# Nanobody design against a Brassicaceae protease inhibitor

The target is a protease inhibitor from Brassicaceae, or possibly one domain of it: MSSECAGKNSWPELLGTNGDYAASVIERENSRVDAMVILDGTPVTGDFRCDRVRVRVNRNRIVVQVPTTG

The starting nanobody, numbered sequentially like the target: QVQLVESGGGLVQAGGSLRLSCAASGFTIKYVVSHWYRQAPGKEREWVAAITFDGDRTHYADSVKGRFTISRDNAKNTVYLQMNSLKPEDTAVYYCNVVEIDSDGRPYHYWGQGTQVTVSS

Here is the predicted structure of the unmutated complex.
């Protein structure tokens, strides 16, 4: 699964940054990825995609989970 | 003025332990995410661990998971990295990093000077 995702696939350095800023950085650093900001705890689909990063934020829109492809 | 000062590094035998400290001044660590990074000679700086402020969630690089523990003491405005079962591969300069968000939503990173950890075989 992860070996088939081209480019950078994990952004631990974005923990503690603003979610919208983090999404823009992710899409800049891997042009194959669509990054979307979601509130932490939001139910999501269980499928895996190499072109998707969910940026999980708290109510202040601060990134609280390591953004990764999937 | 914002300052981060790392301490606790040194020379230790493989299998040993060290506790690193990052003392912060000029801001309060309670409301920010704090990180530890490391850089070995000739390598890029590598992320090691982070602690968030909401529920004190902790995150670790796979290479250190189960051996290192990040924590903080808000009363002392200090972040810690407890390093156990040290390996020669852990030899590096360890840096403390905190992220603040300005009024425009942009991150601002503060870095310490680093503390050397050397693990002998």
């Amino acid at each position: 699964m992860s070996s088939e995702c081209a480019g950078k696939n994990s952004w631990p350095e974005l923990l503690g940054t603003n979610g919208d800023y983090a999404a823009s950085v992710i899409e800049r650093e891997n042009s194959r990825v669509d990054a979307m900001v979601i509130l932490d705890g939001t139910p999501v689909t269980g499928d895996f995609r190499c072109d998707r990063v969910r940026v999980r934020v708290n109510r202040n829109r601060i990134v609280v989970q390591v953004p990764t492809t999937g | 003025q914002v300052q981060l000062v790392e301490s606790g590094g040194g020379l230790v035998q493989a299998g040993g332990s060290l506790r690193l400290s990052c003392a912060a001044s000029g801001f309060t660590i309670k409301y920010v995410v704090s990180h530890w990074y490391r850089q070995a000679p000739g390598k890029e700086r590598e992320w090691v661990a982070a602690i968030t402020f909401d529920g004190d969630r902790t995150h670790y690089a796979d290479s250190v998971k189960g051996r290192f523990t990040i924590s903080r003491d808000n009363a002392k405005n200090t972040v810690y990295l407890q390093m156990n079962s040290l390996k020669p591969e852990d030899t590096a300069v360890y840096y403390c990093n905190v992220v603040e968000i300005d009024s425009d939503g942009r991150p601002y990173h503060y870095w310490g000077q680093g503390t050397q950890v050397t693990v002998s075989s």

All structures and binding effects here are computer predictions, not measurements.

## The surface around target L15 and I62

What happens with H35Q/I101V? The nanobody's H35 rests on target L15 and hydrogen-bonds to its backbone, while I101, in CDR3, lies against target T17 and N18. The result is a predicted loss, and the complex has no dependable pose. Glutamine may not reproduce the ring's fit, or valine may fall short, but the pair cannot be separated.

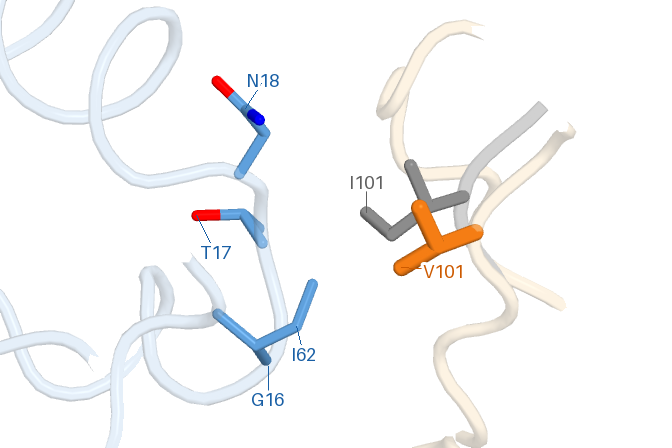
I101V laid onto the earlier pose near target G16, T17, N18 and I62, with the old side chain gray, the new one orange and the target blue. Dashes in these pictures mark polar contacts in a single prediction; the text follows the consensus of the predictions, so the two can differ.

How about H35L/F53Y, which replaces the same histidine along with a CDR2 ring that touches target I62? This candidate is less likely to bind, by the model, and its placement is uncertain. Leucine's side chain cannot form a hydrogen bond, which may matter, though the tyrosine could also be responsible.

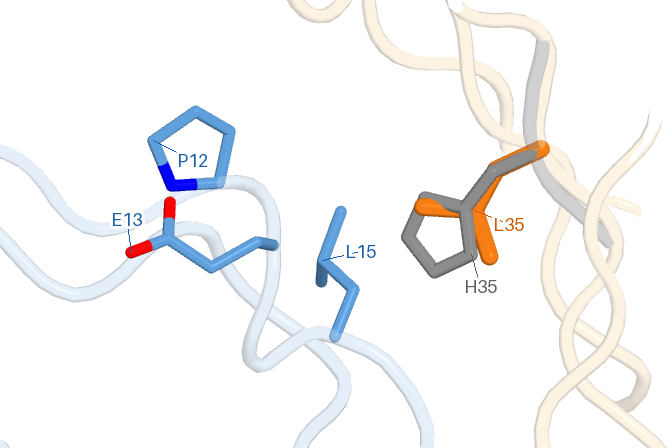
H35L laid onto the earlier pose beside target P12, E13 and L15.

Suppose H35 stays and the mutations are T52S/F53Y? T52 only grazes target V64, next to F53 on I62. Again there is a predicted loss with no reliable pose. Tyrosine is common to this candidate and the last, but is never tested alone.

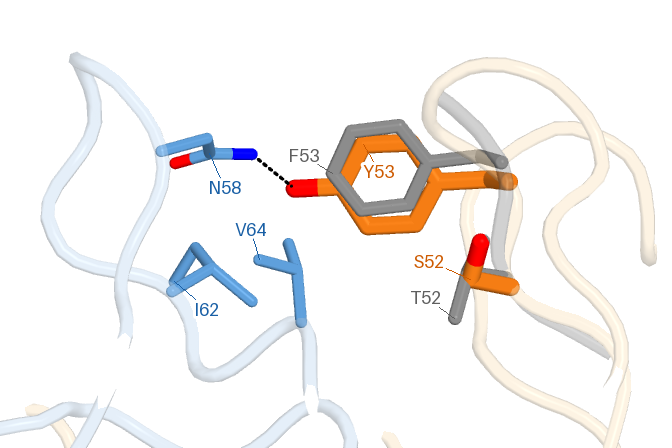
T52S/F53Y with target N58, I62 and V64.

What does T52W/F53N do at those two positions, over target V64 and I62? The model rates binding as less likely and cannot settle on an arrangement. Tryptophan might crowd the site, but no contacts are available to check that.

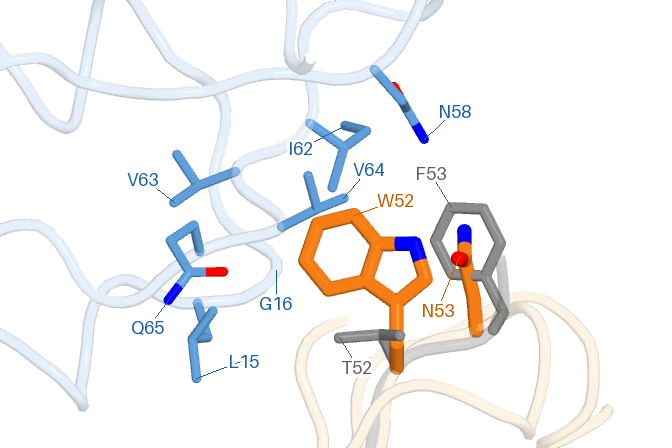
T52W/F53N laid onto the earlier pose near target L15, G16, N58, I62 and V64.

And V33A/T52L, where V33 of CDR1 sits on target L15 and G16, and T52 just reaches V64? This is a large predicted gain, and it becomes the working design. A33 keeps only G16, L52 spans target L15 and V64, and the nanobody's D54 now meets target N58. Leucine plausibly buries these nonpolar side chains better than a short, polar threonine, with alanine perhaps making room.

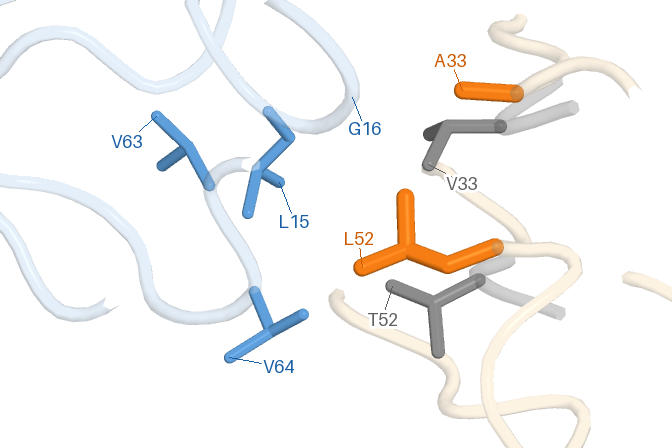
V33A/T52L with target L15, G16, V63 and V64.

## CDR3 and the neighboring loops

What follows from two prolines in CDR3, I101P/R106P? In the working design I101 touches target T17, and R106 has no lasting partner. By the model this candidate is far more likely to bind, so both mutations carry forward. P101 contacts target T17 and I62, and P106 lies against target Y21. Proline restricts a loop's motion and packs well on aromatic rings, so shape and contact may both contribute.

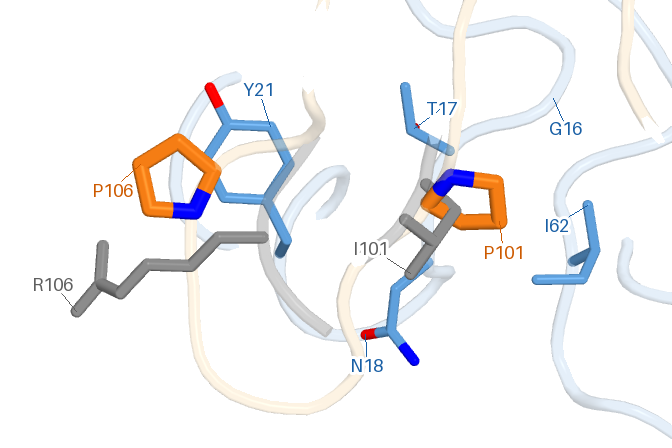
I101P/R106P with target G16, T17, N18, Y21 and I62.

With the prolines in place, what does the reversion A33V/L52T do? A33 now only brushes target L15 and G16, while L52 covers L15 and V64. A predicted loss follows. V33 regains its contacts and the nanobody's V99 meets target G16, but T52 hardly reaches V64, and D54 stops packing against target N58 and V64. The alanine and leucine evidently still matter as a pair.

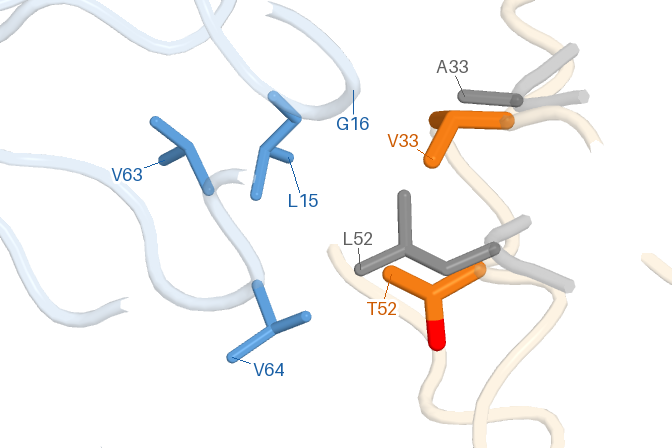
A33V/L52T with target L15, G16, V63 and V64.

Now take L52A/P101G: what if the residues on target L15 and V64, and on T17 and I62, both shrink? The predicted loss is large. A52 still touches both partners, and G101 makes a backbone hydrogen bond with target G16. Despite some other new contacts, D54 leaves target N58, and the nanobody's H59 loses its hydrogen bond to the target V64 backbone. Less buried surface and a floppier loop are reasonable suspects.

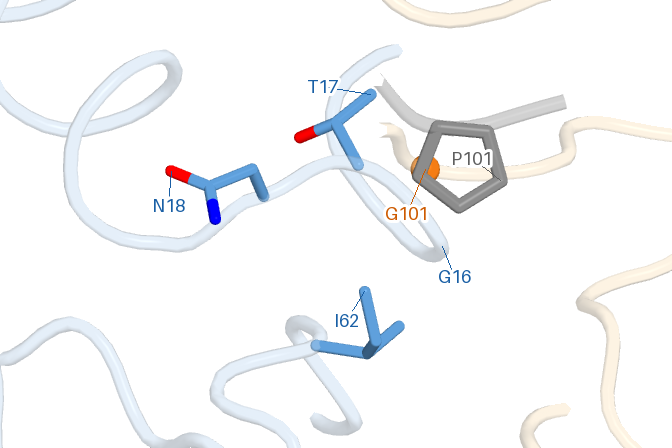
P101G with target G16, T17, N18 and I62.

Does T28S/D104S matter, given that neither residue steadily touches the target? The prediction is essentially unchanged, and the working design stays. Neither serine finds a partner, which fits positions outside the interface.

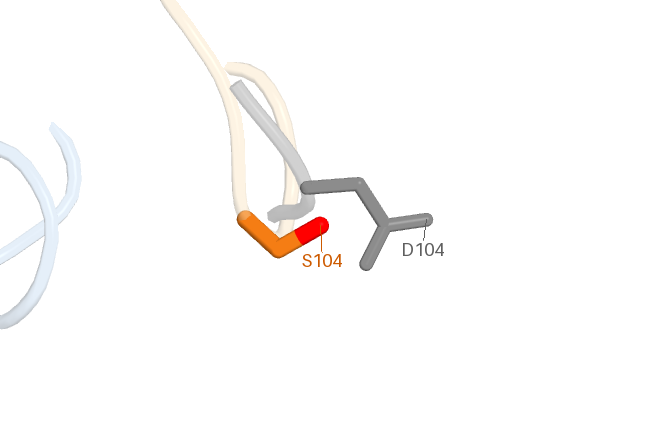
D104S, with no target residue close enough to be drawn.

What of L52Y/S103G, replacing the leucine on target L15 and V64 and a serine that skims target N18? The candidate is much less likely to bind, by the model. G103 still skims N18. Y52 touches target G16, I62 and V64 and hydrogen-bonds to N58, but leaves L15. D54's packing on target N58 and V64 goes, as does H35's on target E13. The ring may displace its neighbors, and glycine may loosen CDR3.

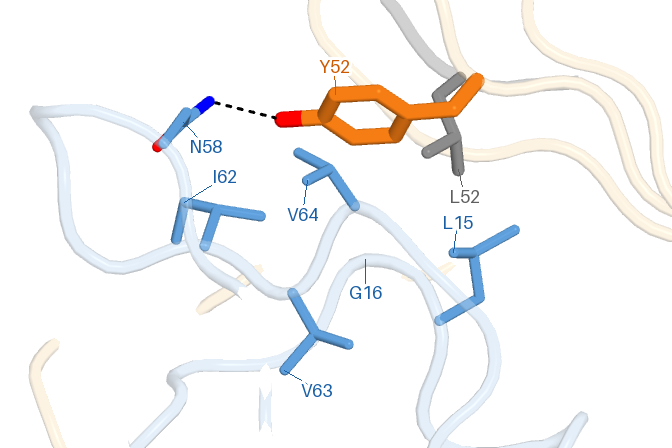
L52Y with target L15, G16, N58, I62 and V64.

How does the tip of CDR3 take S103Y/G105T, where the old residues graze target N18 and Y21 respectively? The outcome is a predicted loss. Y103 finds no steady contact, T105 stays marginal at Y21, and D54 loses its packing on target N58 and V64. The added bulk buys no new interface and may shift the pose.

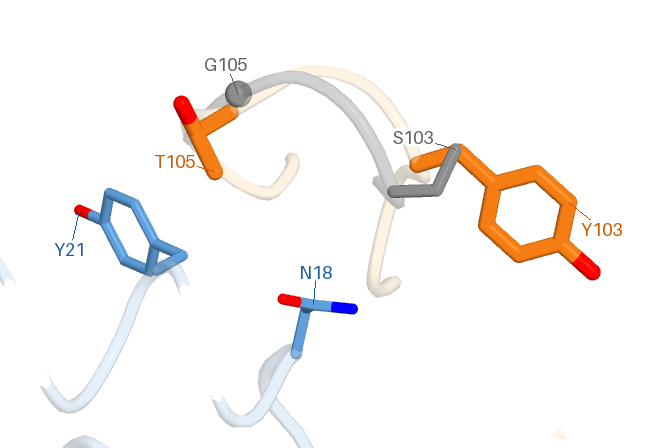
S103Y/G105T with target N18 and Y21.

## CDR2 and the surface from target L15 to V66

Consider L52M/D54I: what changes? L52 lies on target L15 and V64, while D54 touches target N58 and V64 and hydrogen-bonds to N58. Binding becomes less likely, by the model. M52 keeps leucine's partners, but I54 scarcely reaches N58. The missing polar contact is a plausible cause, although methionine's flexibility could also cost something.

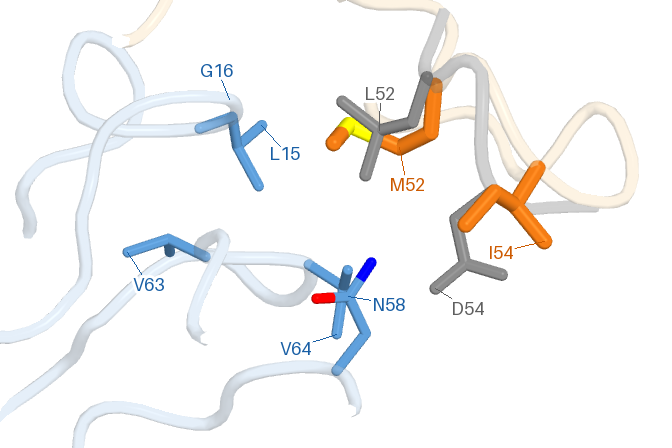
L52M/D54I with target L15, G16, N58 and V64.

What does A50F/P101T bring, when A50 only just meets target L15 and P101 rests on T17 and I62? It brings a predicted loss. F50 covers target L15 and G16, while T101 touches T17 and N18 and hydrogen-bonds to the G16 backbone. However, L52 loses both its partners, and D54 its hydrogen bond to target N58. The phenylalanine may be competing with leucine for space.

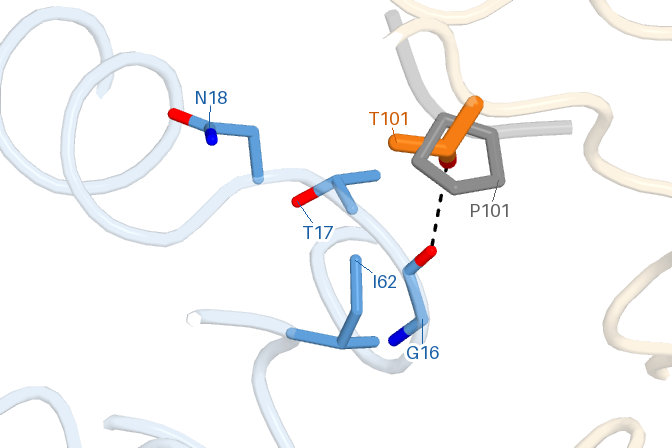
P101T with target G16, T17, N18 and I62.

And A50P/G105N, at residues in faint contact with target L15 and Y21 respectively? Here the model gives a large loss and no trustworthy pose. Proline could disturb the strand leading into CDR2, or the CDR3 turn could need glycine, but both are conjectures.

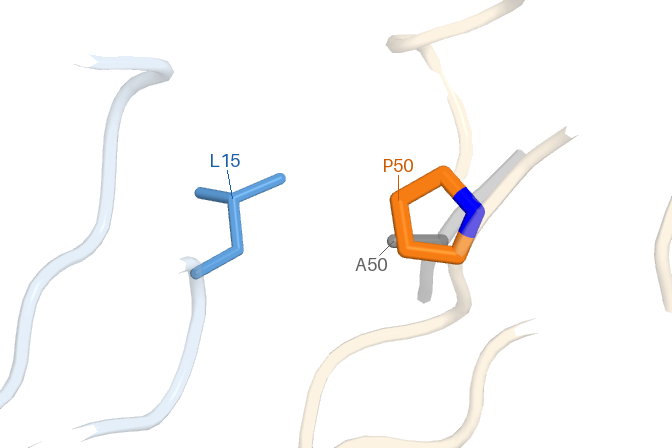
A50P beside target L15.

Where does V32L/F53P lead? V32 has no steady target contact, and F53 sits on target I62. The candidate is more likely to bind, by the model, and becomes the working design. Neither new residue holds a contact, so the interface does not explain the gain. Better loop shape is one possibility.

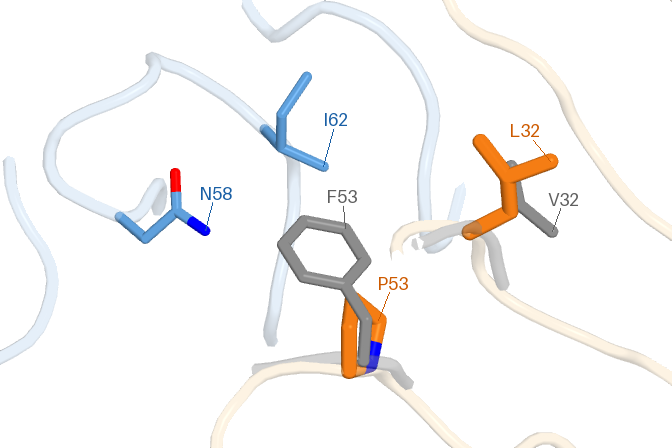
V32L/F53P with target N58 and I62.

Next, what about A33S/H59Y? A33 brushes target L15 and G16, while H59 lies on target L15, Q65 and V66 and hydrogen-bonds to the V64 backbone. The model sees no real difference, so neither mutation is kept. Both new residues preserve the old contacts, suggesting that serine is small enough and that another polar ring can do histidine's job.

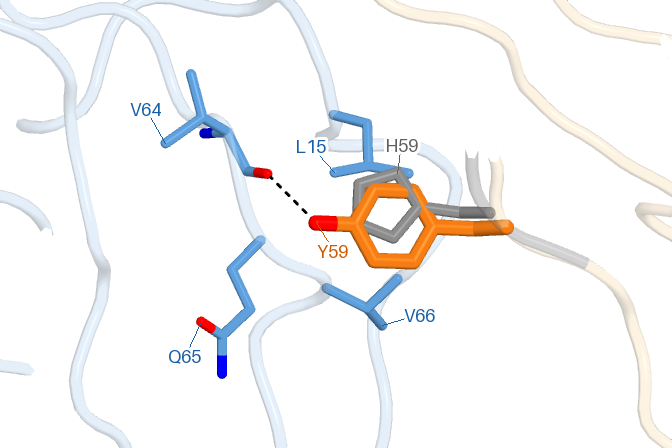
H59Y with target L15, V64, Q65 and V66.

How does R57Y/H59I compare? Besides that histidine, it replaces R57, which forms a salt bridge with target D40 and leans on V64. This is a predicted loss. Y57 only grazes V64, and I59 retains just L15. The salt bridge and the backbone hydrogen bond vanish together, so either could account for the result.

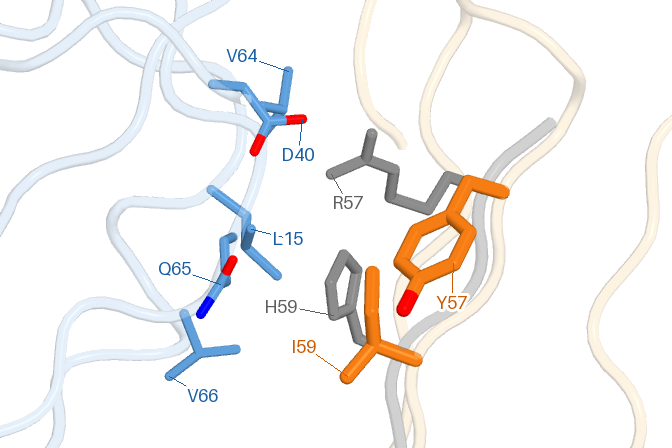
R57Y/H59I with target L15, D40, V64, Q65 and V66.

What happens with A33V/D102G, where A33 lightly touches target L15 and G16, and D102 lightly touches N18? By the model, binding is far less likely. V33 contacts G16, the backbones of G102 and S103 hydrogen-bond to target G16 and N18 respectively, and D104 meets target Y21. Yet H35 loses its hydrogen bond to L15, P101 leaves T17, and P106 leaves Y21. CDR3 appears to rearrange, with new contacts that fail to repay the old.

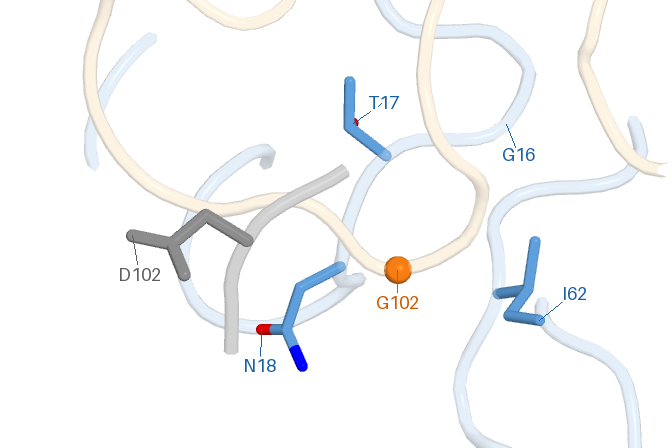
D102G with target G16, T17, N18 and I62, the old binder laid onto the new pose.

## The interface as a whole

The best design carries V32L/V33A/T52L/F53P/I101P/R106P. It has a confidently modelled interface and is a large predicted gain over the start.

Its sequence: QVQLVESGGGLVQAGGSLRLSCAASGFTIKYLASHWYRQAPGKEREWVAAILPDGDRTHYADSVKGRFTISRDNAKNTVYLQMNSLKPEDTAVYYCNVVEPDSDGPPYHYWGQGTQVTVSS

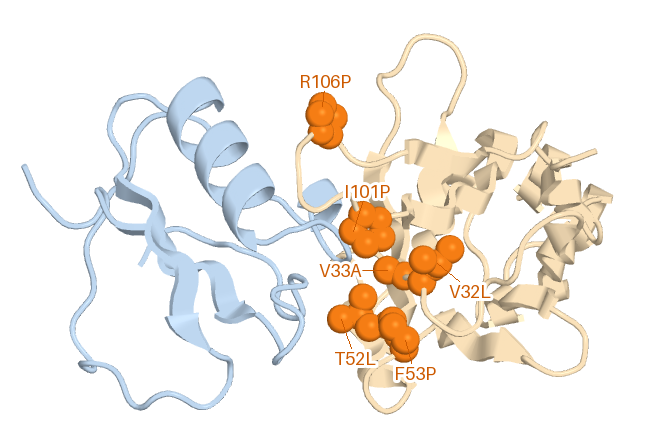
The whole final complex, target pale blue and nanobody pale orange, with side chains that differ from the start as orange spheres.

So what does this target want? The predictions favor covering target L15 and V64 with a medium-sized nonpolar side chain, leucine at nanobody position 52, alongside small residues at 33 and 50. Around that core they favor H35 and a polar ring at 59, both hydrogen-bonding to target backbone, with R57's positive charge facing target D40 and D54 on V64. Framework W47 covers target P12, though it is never varied.

In CDR3 they favor compact, rigid rings: P101 on target T17 and I62, P106 on Y21, and P107 on T17 and Y21. L32 and P53 are favored together without steady contact of their own.

The predictions argue against aromatics at 50 or 52, new glycines in CDR3, extra bulk at its tip, and giving up the polar side chains at 35, 54, 57 and 59. Since mutations always come in pairs here, each preference is an inference, and a new contact is best judged against those it displaces.